The target is a phospholipid transport system transporter-binding protein from Moraxellaceae, possibly a single domain of it. The site combines a loop and the adjoining helix end, a neighbouring loop and strand, and the chain's C-terminal stretch.

Target sequence: MSNVATLTMQNTRLHLGGVVHFDNAEKVCQDGLELLKKSPNPLIVDMQALESSSSVVIAILLRWMRAANQAQQRLCIANMPDKLRAIVRVSGLTDAFSEVD

The binder is a nanobody of 119 residues, numbered sequentially along the chain rather than by an antibody scheme.

Starting nanobody: QVQLAETGGGLVQPGGARTLSCAASESIDSFDQMGWYRQAPGKPRELVAEIYTSGSTRYGDSLKGRFTISRDNAANTVNLQMNNLAPEDTALYYCNAIESRGRRSKLYWGQGTQVTVSS

Folding the sequences together gives this model.
Amino acid sequence: MSNVATLTMQNTRLHLGGVVHFDNAEKVCQDGLELLKKSPNPLIVDMQALESSSSVVIAILLRWMRAANQAQQRLCIANMPDKLRAIVRVSGLTDAFSEVD
Amino acid sequence: QVQLAETGGGLVQPGGARTLSCAASESIDSFDQMGWYRQAPGKPRELVAEIYTSGSTRYGDSLKGRFTISRDNAANTVNLQMNNLAPEDTALYYCNAIESRGRRSKLYWGQGTQVTVSS
């Protein structure tokens, strides 16, 4: 596990930062699921500090969104990187994520 | 800049009723949705009700059917009728609105109105 990812609740936003890789993805996913339980509704996942863009990140976001929907929590994305947005588009998932400023 | 202003909060006895109103500085028809959220002491903010441009509504599971959200286009408000209030309904109630800006949305929040249900 050579890469570091961070999840931090700050100013009512969940900040996802650093590098998400196959080696740390499950921990990042589970940590986020626990944080969602204590998070405000709506919750904004802020990706300004995210340094990696891959389908692994999309898989994590989909897991978080499914959990949020089951809890009637609205999950929104802020500062989605352009590269990640492009992957979302080619994956046919453009309508899956609500982006906010 | 859009502004939202909540009114109608206050002290109420258990079993009582209250209507909250949210006035907007521009037409409520300009928003994709408006809604009410609440935050009780020591708890995260939770969904109370949402109303969409279509007229469809959605309610938080914990409300047990006691609350109704509606639009009043003549008054340019979104209203929350709350019935059979209980101490667990004590919270700061926020109005919000969501406005589409291309691929992104803008969220607006009021400052909140306090509802206190005292025994």

All structures and outcomes here come from computation, not from experiment. Each round mutates the current lead, initially the starting nanobody, and is compared with it. Mutated residues always belong to the binder.

## Round 1: position 105

What does isoleucine in place of Ser105 do? This CDR3 serine forms backbone hydrogen bonds with target Glu99 and Asp101.

Prediction: The mutation is predicted to diminish binding sharply. Isoleucine keeps those bonds and meets target Cys76, Glu99 and Val100, but the binder shifts and its framework Tyr37 leaves target Asn41 and Pro42. The local gain apparently costs a better fit elsewhere.

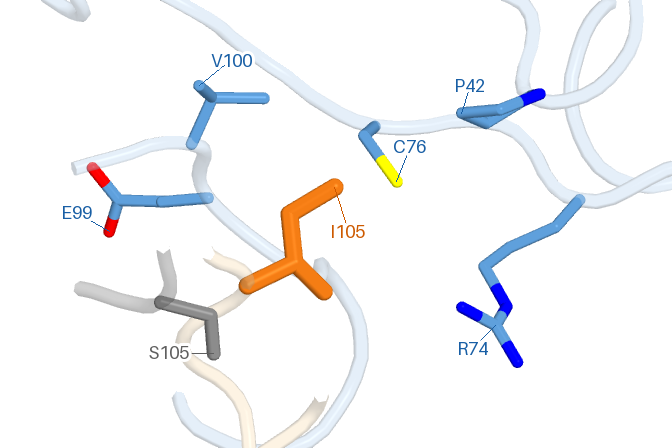
Isoleucine in place of Ser105 near target Cys76, Glu99 and Val100, with the old side chain gray, the new one orange and target residues blue. Here and below, any dashes link polar atoms that lie close in one sampled model; only those that persist from model to model count as bonds in the text.

## Round 2: CDR2 and CDR3

What follows from isoleucine in place of Arg58, glutamate in place of Ile98 and Ser105, and asparagine in place of Arg104? Arg58 grazes target Gln72, Ile98 rests against target Arg74, and Arg104 and Ser105 contact target Glu99.

Prediction: The set is predicted to be very damaging. No reliable binding arrangement emerges. Added negative charge may suit the target's acidic tail poorly, though no single mutation can be blamed.

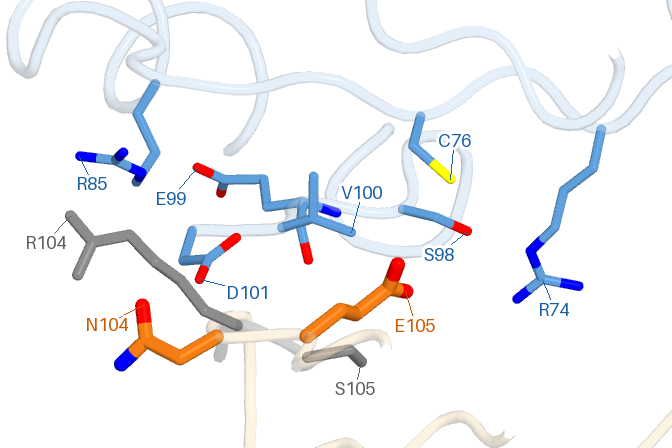
Glu105 and Asn104, overlaid on the earlier pose, near target Glu99, Val100 and Asp101.

## Round 3: positions 58 and 103 to 105

How does the binder fare with histidine in place of Arg58, tryptophan in place of Arg103 and Arg104, and alanine in place of Ser105? Arg58 brushes target Gln72, both CDR3 arginines lie near target Arg85, and Arg104 and Ser105 touch target Glu99.

Prediction: This is expected to hurt badly, and the binder cannot be placed with confidence. Any relief from repulsion by target Arg85 may be outweighed by bulky rings on a charged surface.

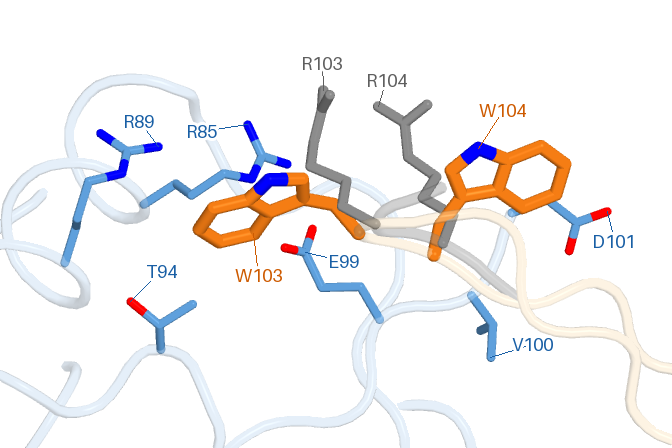
Trp103 and Trp104, overlaid on the earlier pose, near target Arg85, Glu99 and Asp101.

## Round 4: position 98

What about valine in place of Ile98, a CDR3 residue lying against target Arg74?

Prediction: Valine is predicted to improve binding, and this design becomes the current lead. Shorter by one carbon, it only skims target Arg74. That may give the arginine more room, but the contacts do not establish a reason.

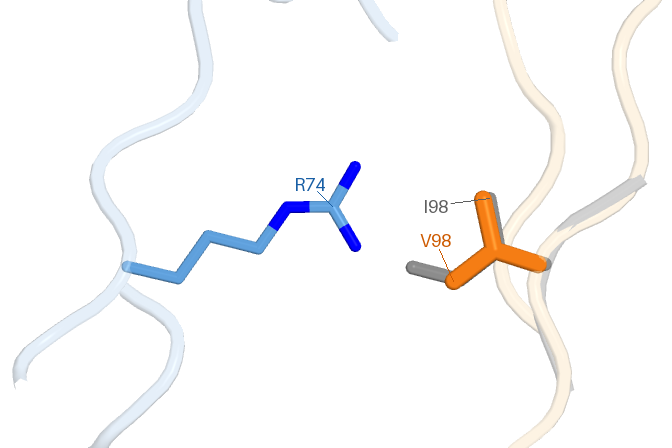
Valine in place of Ile98 beside target Arg74.

## Round 5: CDR2 and CDR3

What comes of arginine in place of Thr53 and Lys106, lysine in place of Arg58, and valine in place of Ser105? Thr53 has no lasting target contact, Arg58 and Lys106 graze target Gln72 and Asp101 respectively, and Ser105 bonds to the target's backbone.

Prediction: The combination is predicted to be harmful. Arg106 gains a salt bridge to target Asp101 and Val105 reaches target Cys76, but the binder moves, losing framework contacts with target Pro40, Asn41 and Pro42. As in round 1, that loss may outweigh the gains.

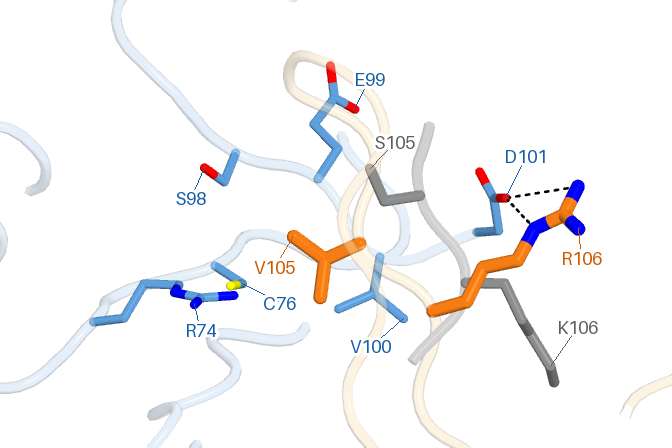
Val105 and Arg106 near target Cys76, Glu99 and Asp101.

## Round 6: position 33

What is the effect of glutamate in place of Gln33? In the current lead, this CDR1 glutamine makes only slight contact with target Arg74.

Prediction: Glutamate is predicted to impair binding. It does form a salt bridge with target Arg74, so the contacts leave the result unexplained. One possibility is that the pairing here does not repay the cost of stripping water from the charges.

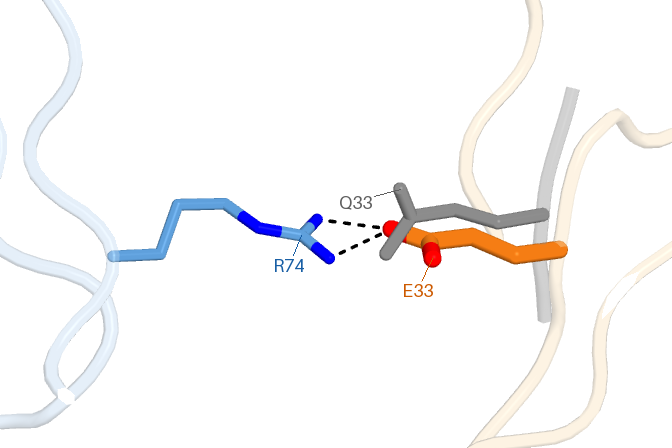
Glutamate in place of Gln33 beside target Arg74.

## Round 7: position 105

With Val98 present, what does isoleucine in place of Ser105 do? The serine still pairs its backbone with target Glu99 and Asp101.

Prediction: It is again predicted to be strongly damaging. Isoleucine retains the pairing and touches target Cys76 and Ser98 through Val100, but the nanobody adopts a different pose. These surroundings seem unable to take the branched side chain without rearranging.

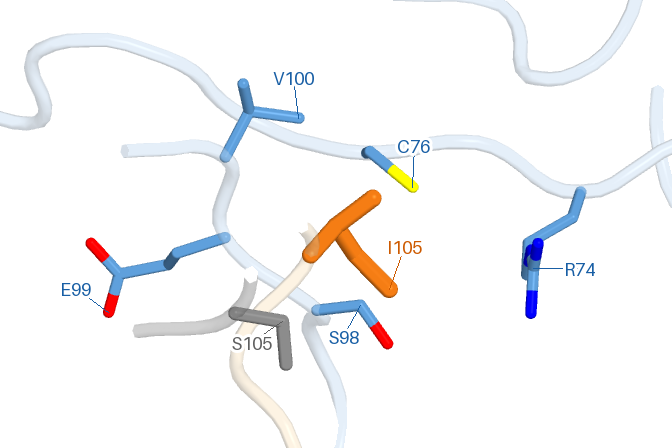
Isoleucine in place of Ser105 near target Cys76, Ser98, Glu99 and Val100.

## Round 8: positions 58, 59, 98 and 105

What happens with proline in place of Arg58, serine in place of Tyr59, isoleucine in place of Val98 and asparagine in place of Ser105? Arg58 brushes target Gln72, to which Tyr59 makes a backbone hydrogen bond. Val98 skims target Arg74, and Ser105 pairs with the target's tail.

Prediction: Together they are expected to hurt greatly, leaving no dependable model of the complex. Proline could distort the backbone beside Tyr59, but its effect is not isolated.

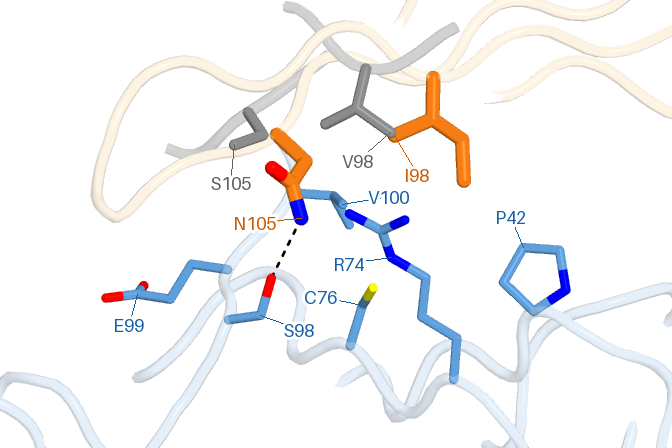
Asn105 and Ile98 with target Arg74, Cys76, Glu99 and Val100.

## Round 9: positions 58, 98, 106 and 107

What results from methionine in place of Arg58, isoleucine in place of Val98, histidine in place of Lys106 and lysine in place of Leu107? The first three lightly touch target Gln72, Arg74 and Asp101 respectively, while Leu107 sits against target Val100.

Prediction: The set is predicted to impair binding severely. The binder's placement becomes uncertain. A charged lysine facing the nonpolar target Val100 is one plausible contributor.

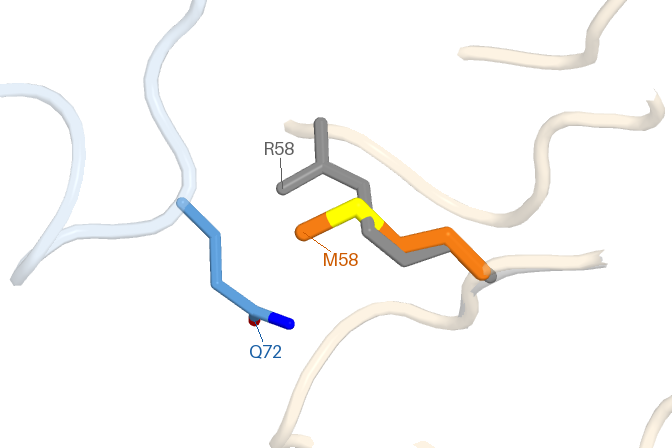
Methionine in place of Arg58, overlaid on the earlier pose, near target Gln72.

## Round 10: position 107

How does tyrosine in place of Leu107, the CDR3 neighbour of target Val100, affect the design?

Prediction: Tyrosine is predicted to be very harmful, and no trustworthy pose is found. Its extra length or its polar hydroxyl may fit this largely nonpolar spot poorly.

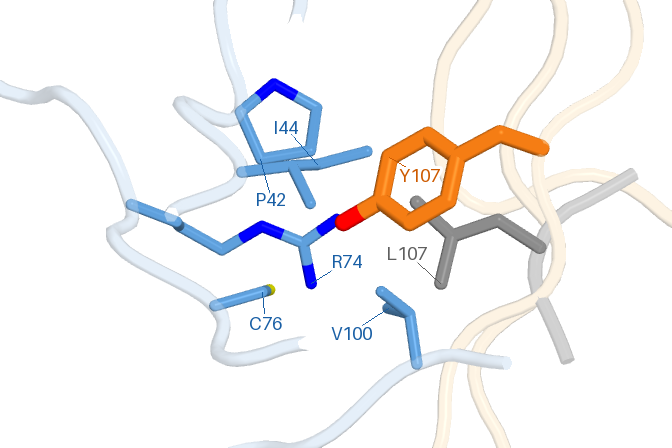
Tyrosine in place of Leu107 near target Pro42, Ile44, Cys76 and Val100.

## Round 11: positions 59 and 103 to 105

What do arginine in place of Tyr59, valine in place of Arg103, asparagine in place of Arg104 and glycine in place of Ser105 do? Tyr59 bonds to target Gln72, Arg103 leans on target Arg85, Arg104 now forms a salt bridge with target Asp101, and Ser105 pairs with the target's tail.

Prediction: They are predicted to diminish binding steeply, with no convincing docked arrangement. Losing the salt bridge and loosening the backbone with glycine could both contribute.

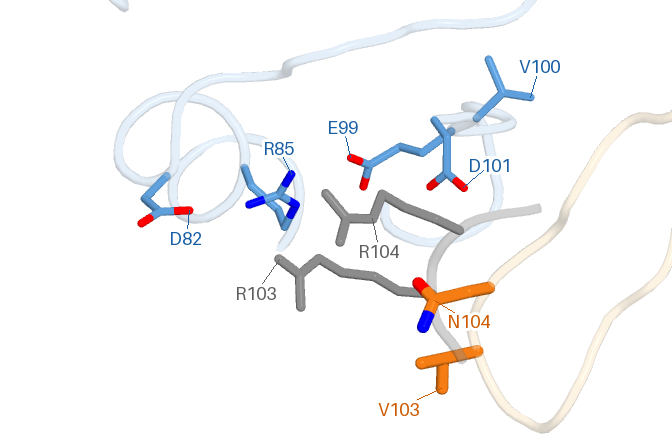
Val103 and Asn104, overlaid on the earlier pose, near target Arg85, Glu99 and Asp101.

## Round 12: all three CDRs

What comes of glutamate in place of Gln33, lysine in place of Tyr52, isoleucine in place of Ser105 and phenylalanine in place of Leu107? Gln33 grazes target Arg74, Tyr52 has no consistent target contact, Ser105 pairs with target Glu99 and Asp101, and Leu107 touches target Val100.

Prediction: The combination is predicted to boost binding, and all four mutations enter the current lead. Phe107 nestles among target Pro42, Arg74, Cys76 and Val100. Ile105 lies against target Ser98 and Val100 and keeps the backbone bond to target Glu99, which binder Arg103 now also pairs with. Glu33 forms a salt bridge with target Arg74, while Lys52 makes no stable contact.

Glu33 and Ile105 were each unfavorable alone, so context matters. The ring may complete a nonpolar cluster with Ile105, but no variant isolates its contribution.

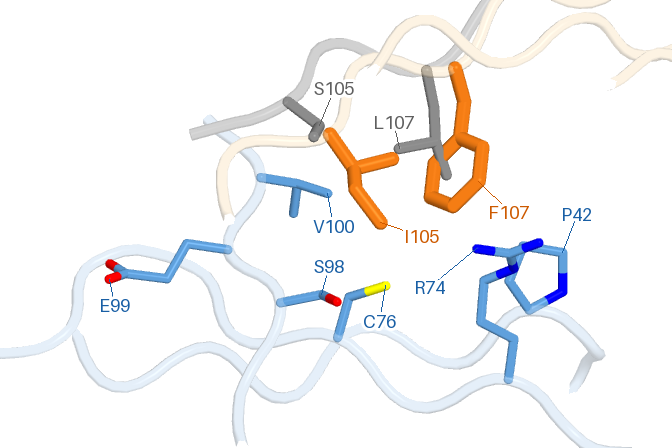
Ile105 and Phe107 with target Pro42, Arg74, Cys76, Ser98 and Val100.

## Round 13: position 56

What about threonine in place of Ser56, a CDR2 residue with no regular target contact?

Prediction: The mutation is predicted to be harmless but brings no clear gain, so the current lead stays. Threonine also stays off the target, which probably explains the neutral result.

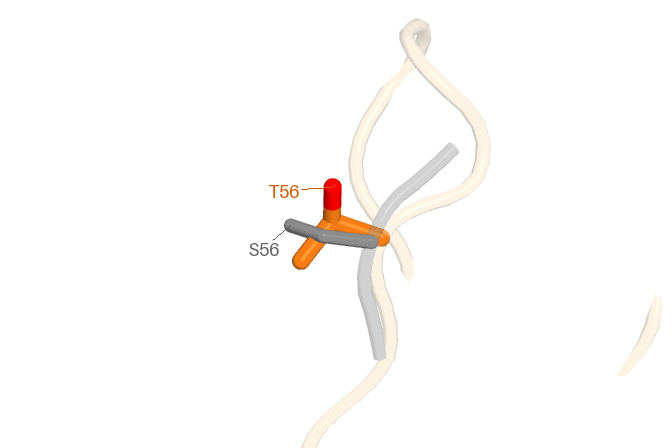
Threonine in place of Ser56, with no target residue near enough to draw.

## Round 14: position 104

What does glutamine in place of Arg104 do? The arginine forms a salt bridge with target Asp101 but also lies near the like-charged target Arg85.

Prediction: Glutamine is expected to hurt a great deal, and the complex can no longer be modelled reliably. Arginine's attraction to the acidic tail probably matters more than the nearby repulsion.

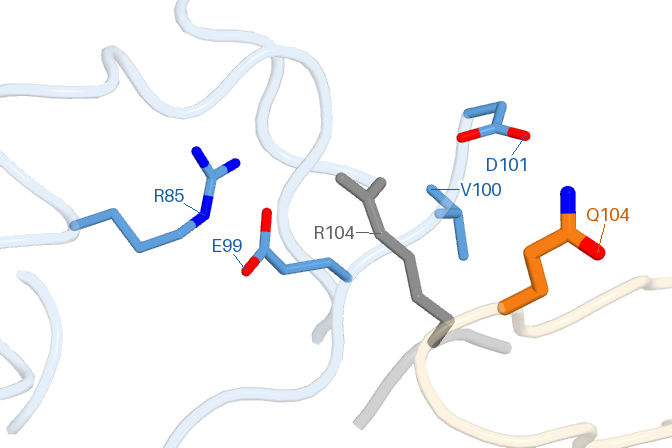
Glutamine in place of Arg104, overlaid on the earlier pose, near target Arg85, Glu99 and Asp101.

## Round 15: positions 58, 101, 105 and 107

What follows from lysine in place of Arg58, threonine in place of Arg101, and valine in place of Ile105 and Phe107? Arg58 brushes target Gln72, and Arg101 has no lasting target contact. Ile105 and Phe107 both touch target Val100, with the ring also reaching target Pro42, Arg74 and Cys76.

Prediction: The set is predicted to be highly damaging. Val107 retains only target Pro42, and Val105 moves to target Cys76. Lys58 bonds to the backbone of target Ala71, but the binder slips and Glu33 loses its salt bridge. The valines may underfill the nonpolar patch.

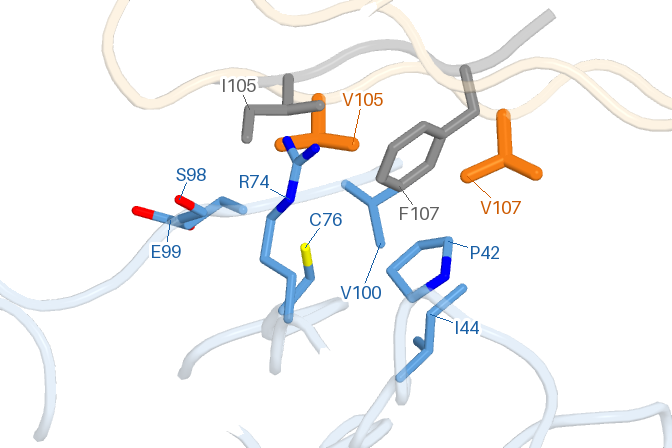
Val105 and Val107 near target Pro42, Cys76 and Val100.

## Round 16: positions 59, 103, 104 and 107

How does the design fare with arginine in place of Tyr59, leucine in place of Arg103, lysine in place of Arg104 and valine in place of Phe107? The old residues contact, in order, target Gln72, target Thr94 and Glu99, target Asp101, and the patch around target Val100.

Prediction: These mutations are predicted to impair binding heavily. Leu103 keeps the backbone bond to target Glu99, but Arg59 loses touch with the target, Lys104 makes no salt bridge, and Val107 reaches only target Pro42. The pose shifts, perhaps because several anchors go at once.

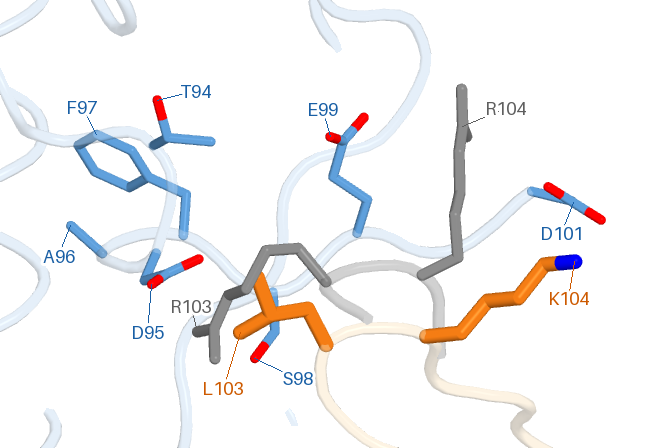
Leu103 and Lys104 near target Asp95, Ser98, Glu99 and Asp101.

## Round 17: position 103

What is the effect of histidine in place of Arg103, which rests on target Thr94 and pairs its backbone with target Glu99?

Prediction: Histidine is predicted to be tolerated, with little change, and is not carried forward. It gives up target Thr94 but keeps the backbone bond, suggesting that the main chain matters most here.

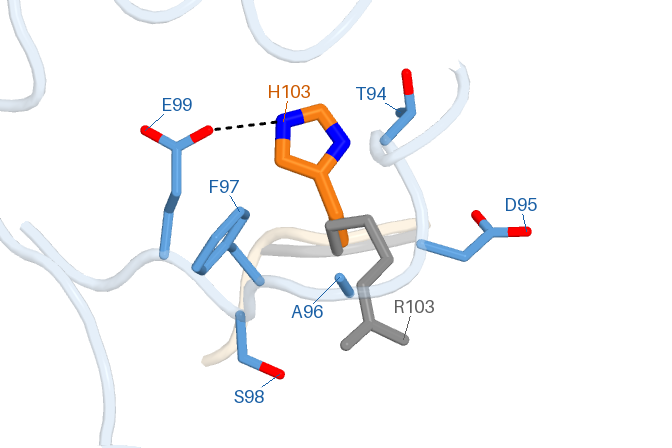
Histidine in place of Arg103 near target Thr94 and Glu99.

## Round 18: position 107

What does tryptophan in place of Phe107 do? The phenyl ring sits among target Pro42, Arg74, Cys76 and Val100.

Prediction: Tryptophan is predicted to diminish binding drastically. It keeps those neighbours and adds target Ile44, so lost contacts are not the explanation. The larger ring may crowd the site or bury its polar NH unfavorably.

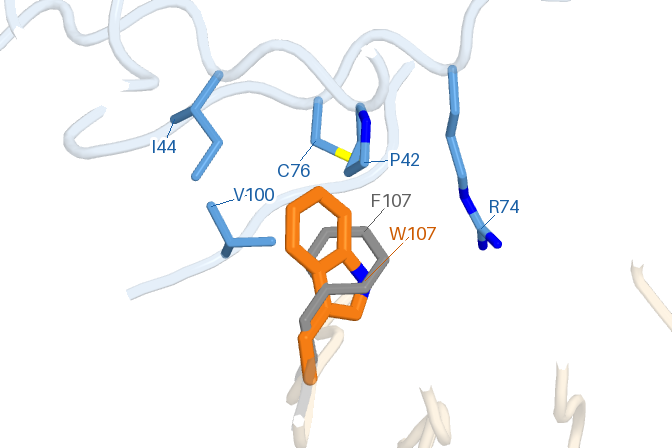
Tryptophan in place of Phe107 among target Pro42, Ile44, Arg74, Cys76 and Val100.

## What this target wants from a binder

The best design is that of round 12, carrying Glu33, Lys52, Val98, Ile105 and Phe107. It is predicted to bind far better than the start, with a confidently modelled interface.

Final nanobody: QVQLAETGGGLVQPGGARTLSCAASESIDSFDEMGWYRQAPGKPRELVAEIKTSGSTRYGDSLKGRFTISRDNAANTVNLQMNNLAPEDTALYYCNAVESRGRRIKFYWGQGTQVTVSS

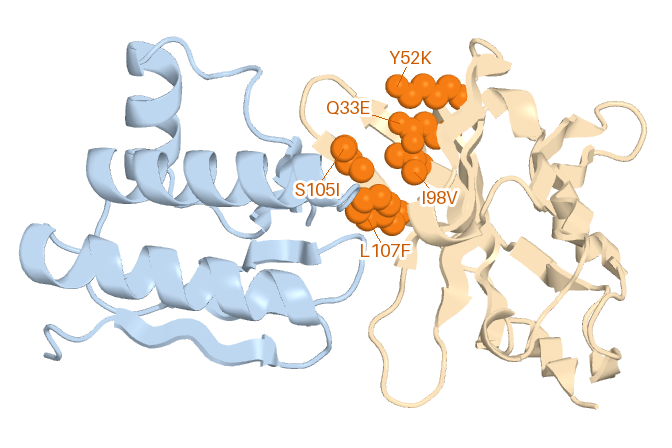
The final complex, with the target pale blue, the binder pale orange and side chains that differ from the start as orange spheres.

The predictions favor a closely fitted hydrophobic centre, with binder Phe107 among target Pro42, Cys76 and Val100, and Ile105 alongside. Tyrosine and tryptophan at 107 fare badly, as do the combinations containing valine or lysine there.

Along the target's tail, they favor CDR3 backbone pairing with target Glu99 and an arginine at 104 facing target Asp101. Every variant lacking that arginine fares much worse, whereas position 103 accepts histidine. Near target Arg74, they favor the small Val98, and the final model has salt bridges from binder Glu33 and Glu50. Glu33 and Ile105 are favored only within the round 12 combination.

The remaining support comes from binder Tyr37, Pro44, Arg45 and Trp109 against target Lys38 through Pro42, and from binder Tyr59 and Asp61 at target Gln72. The predictions argue against mutations that gain a local contact while pulling the framework out of this arrangement.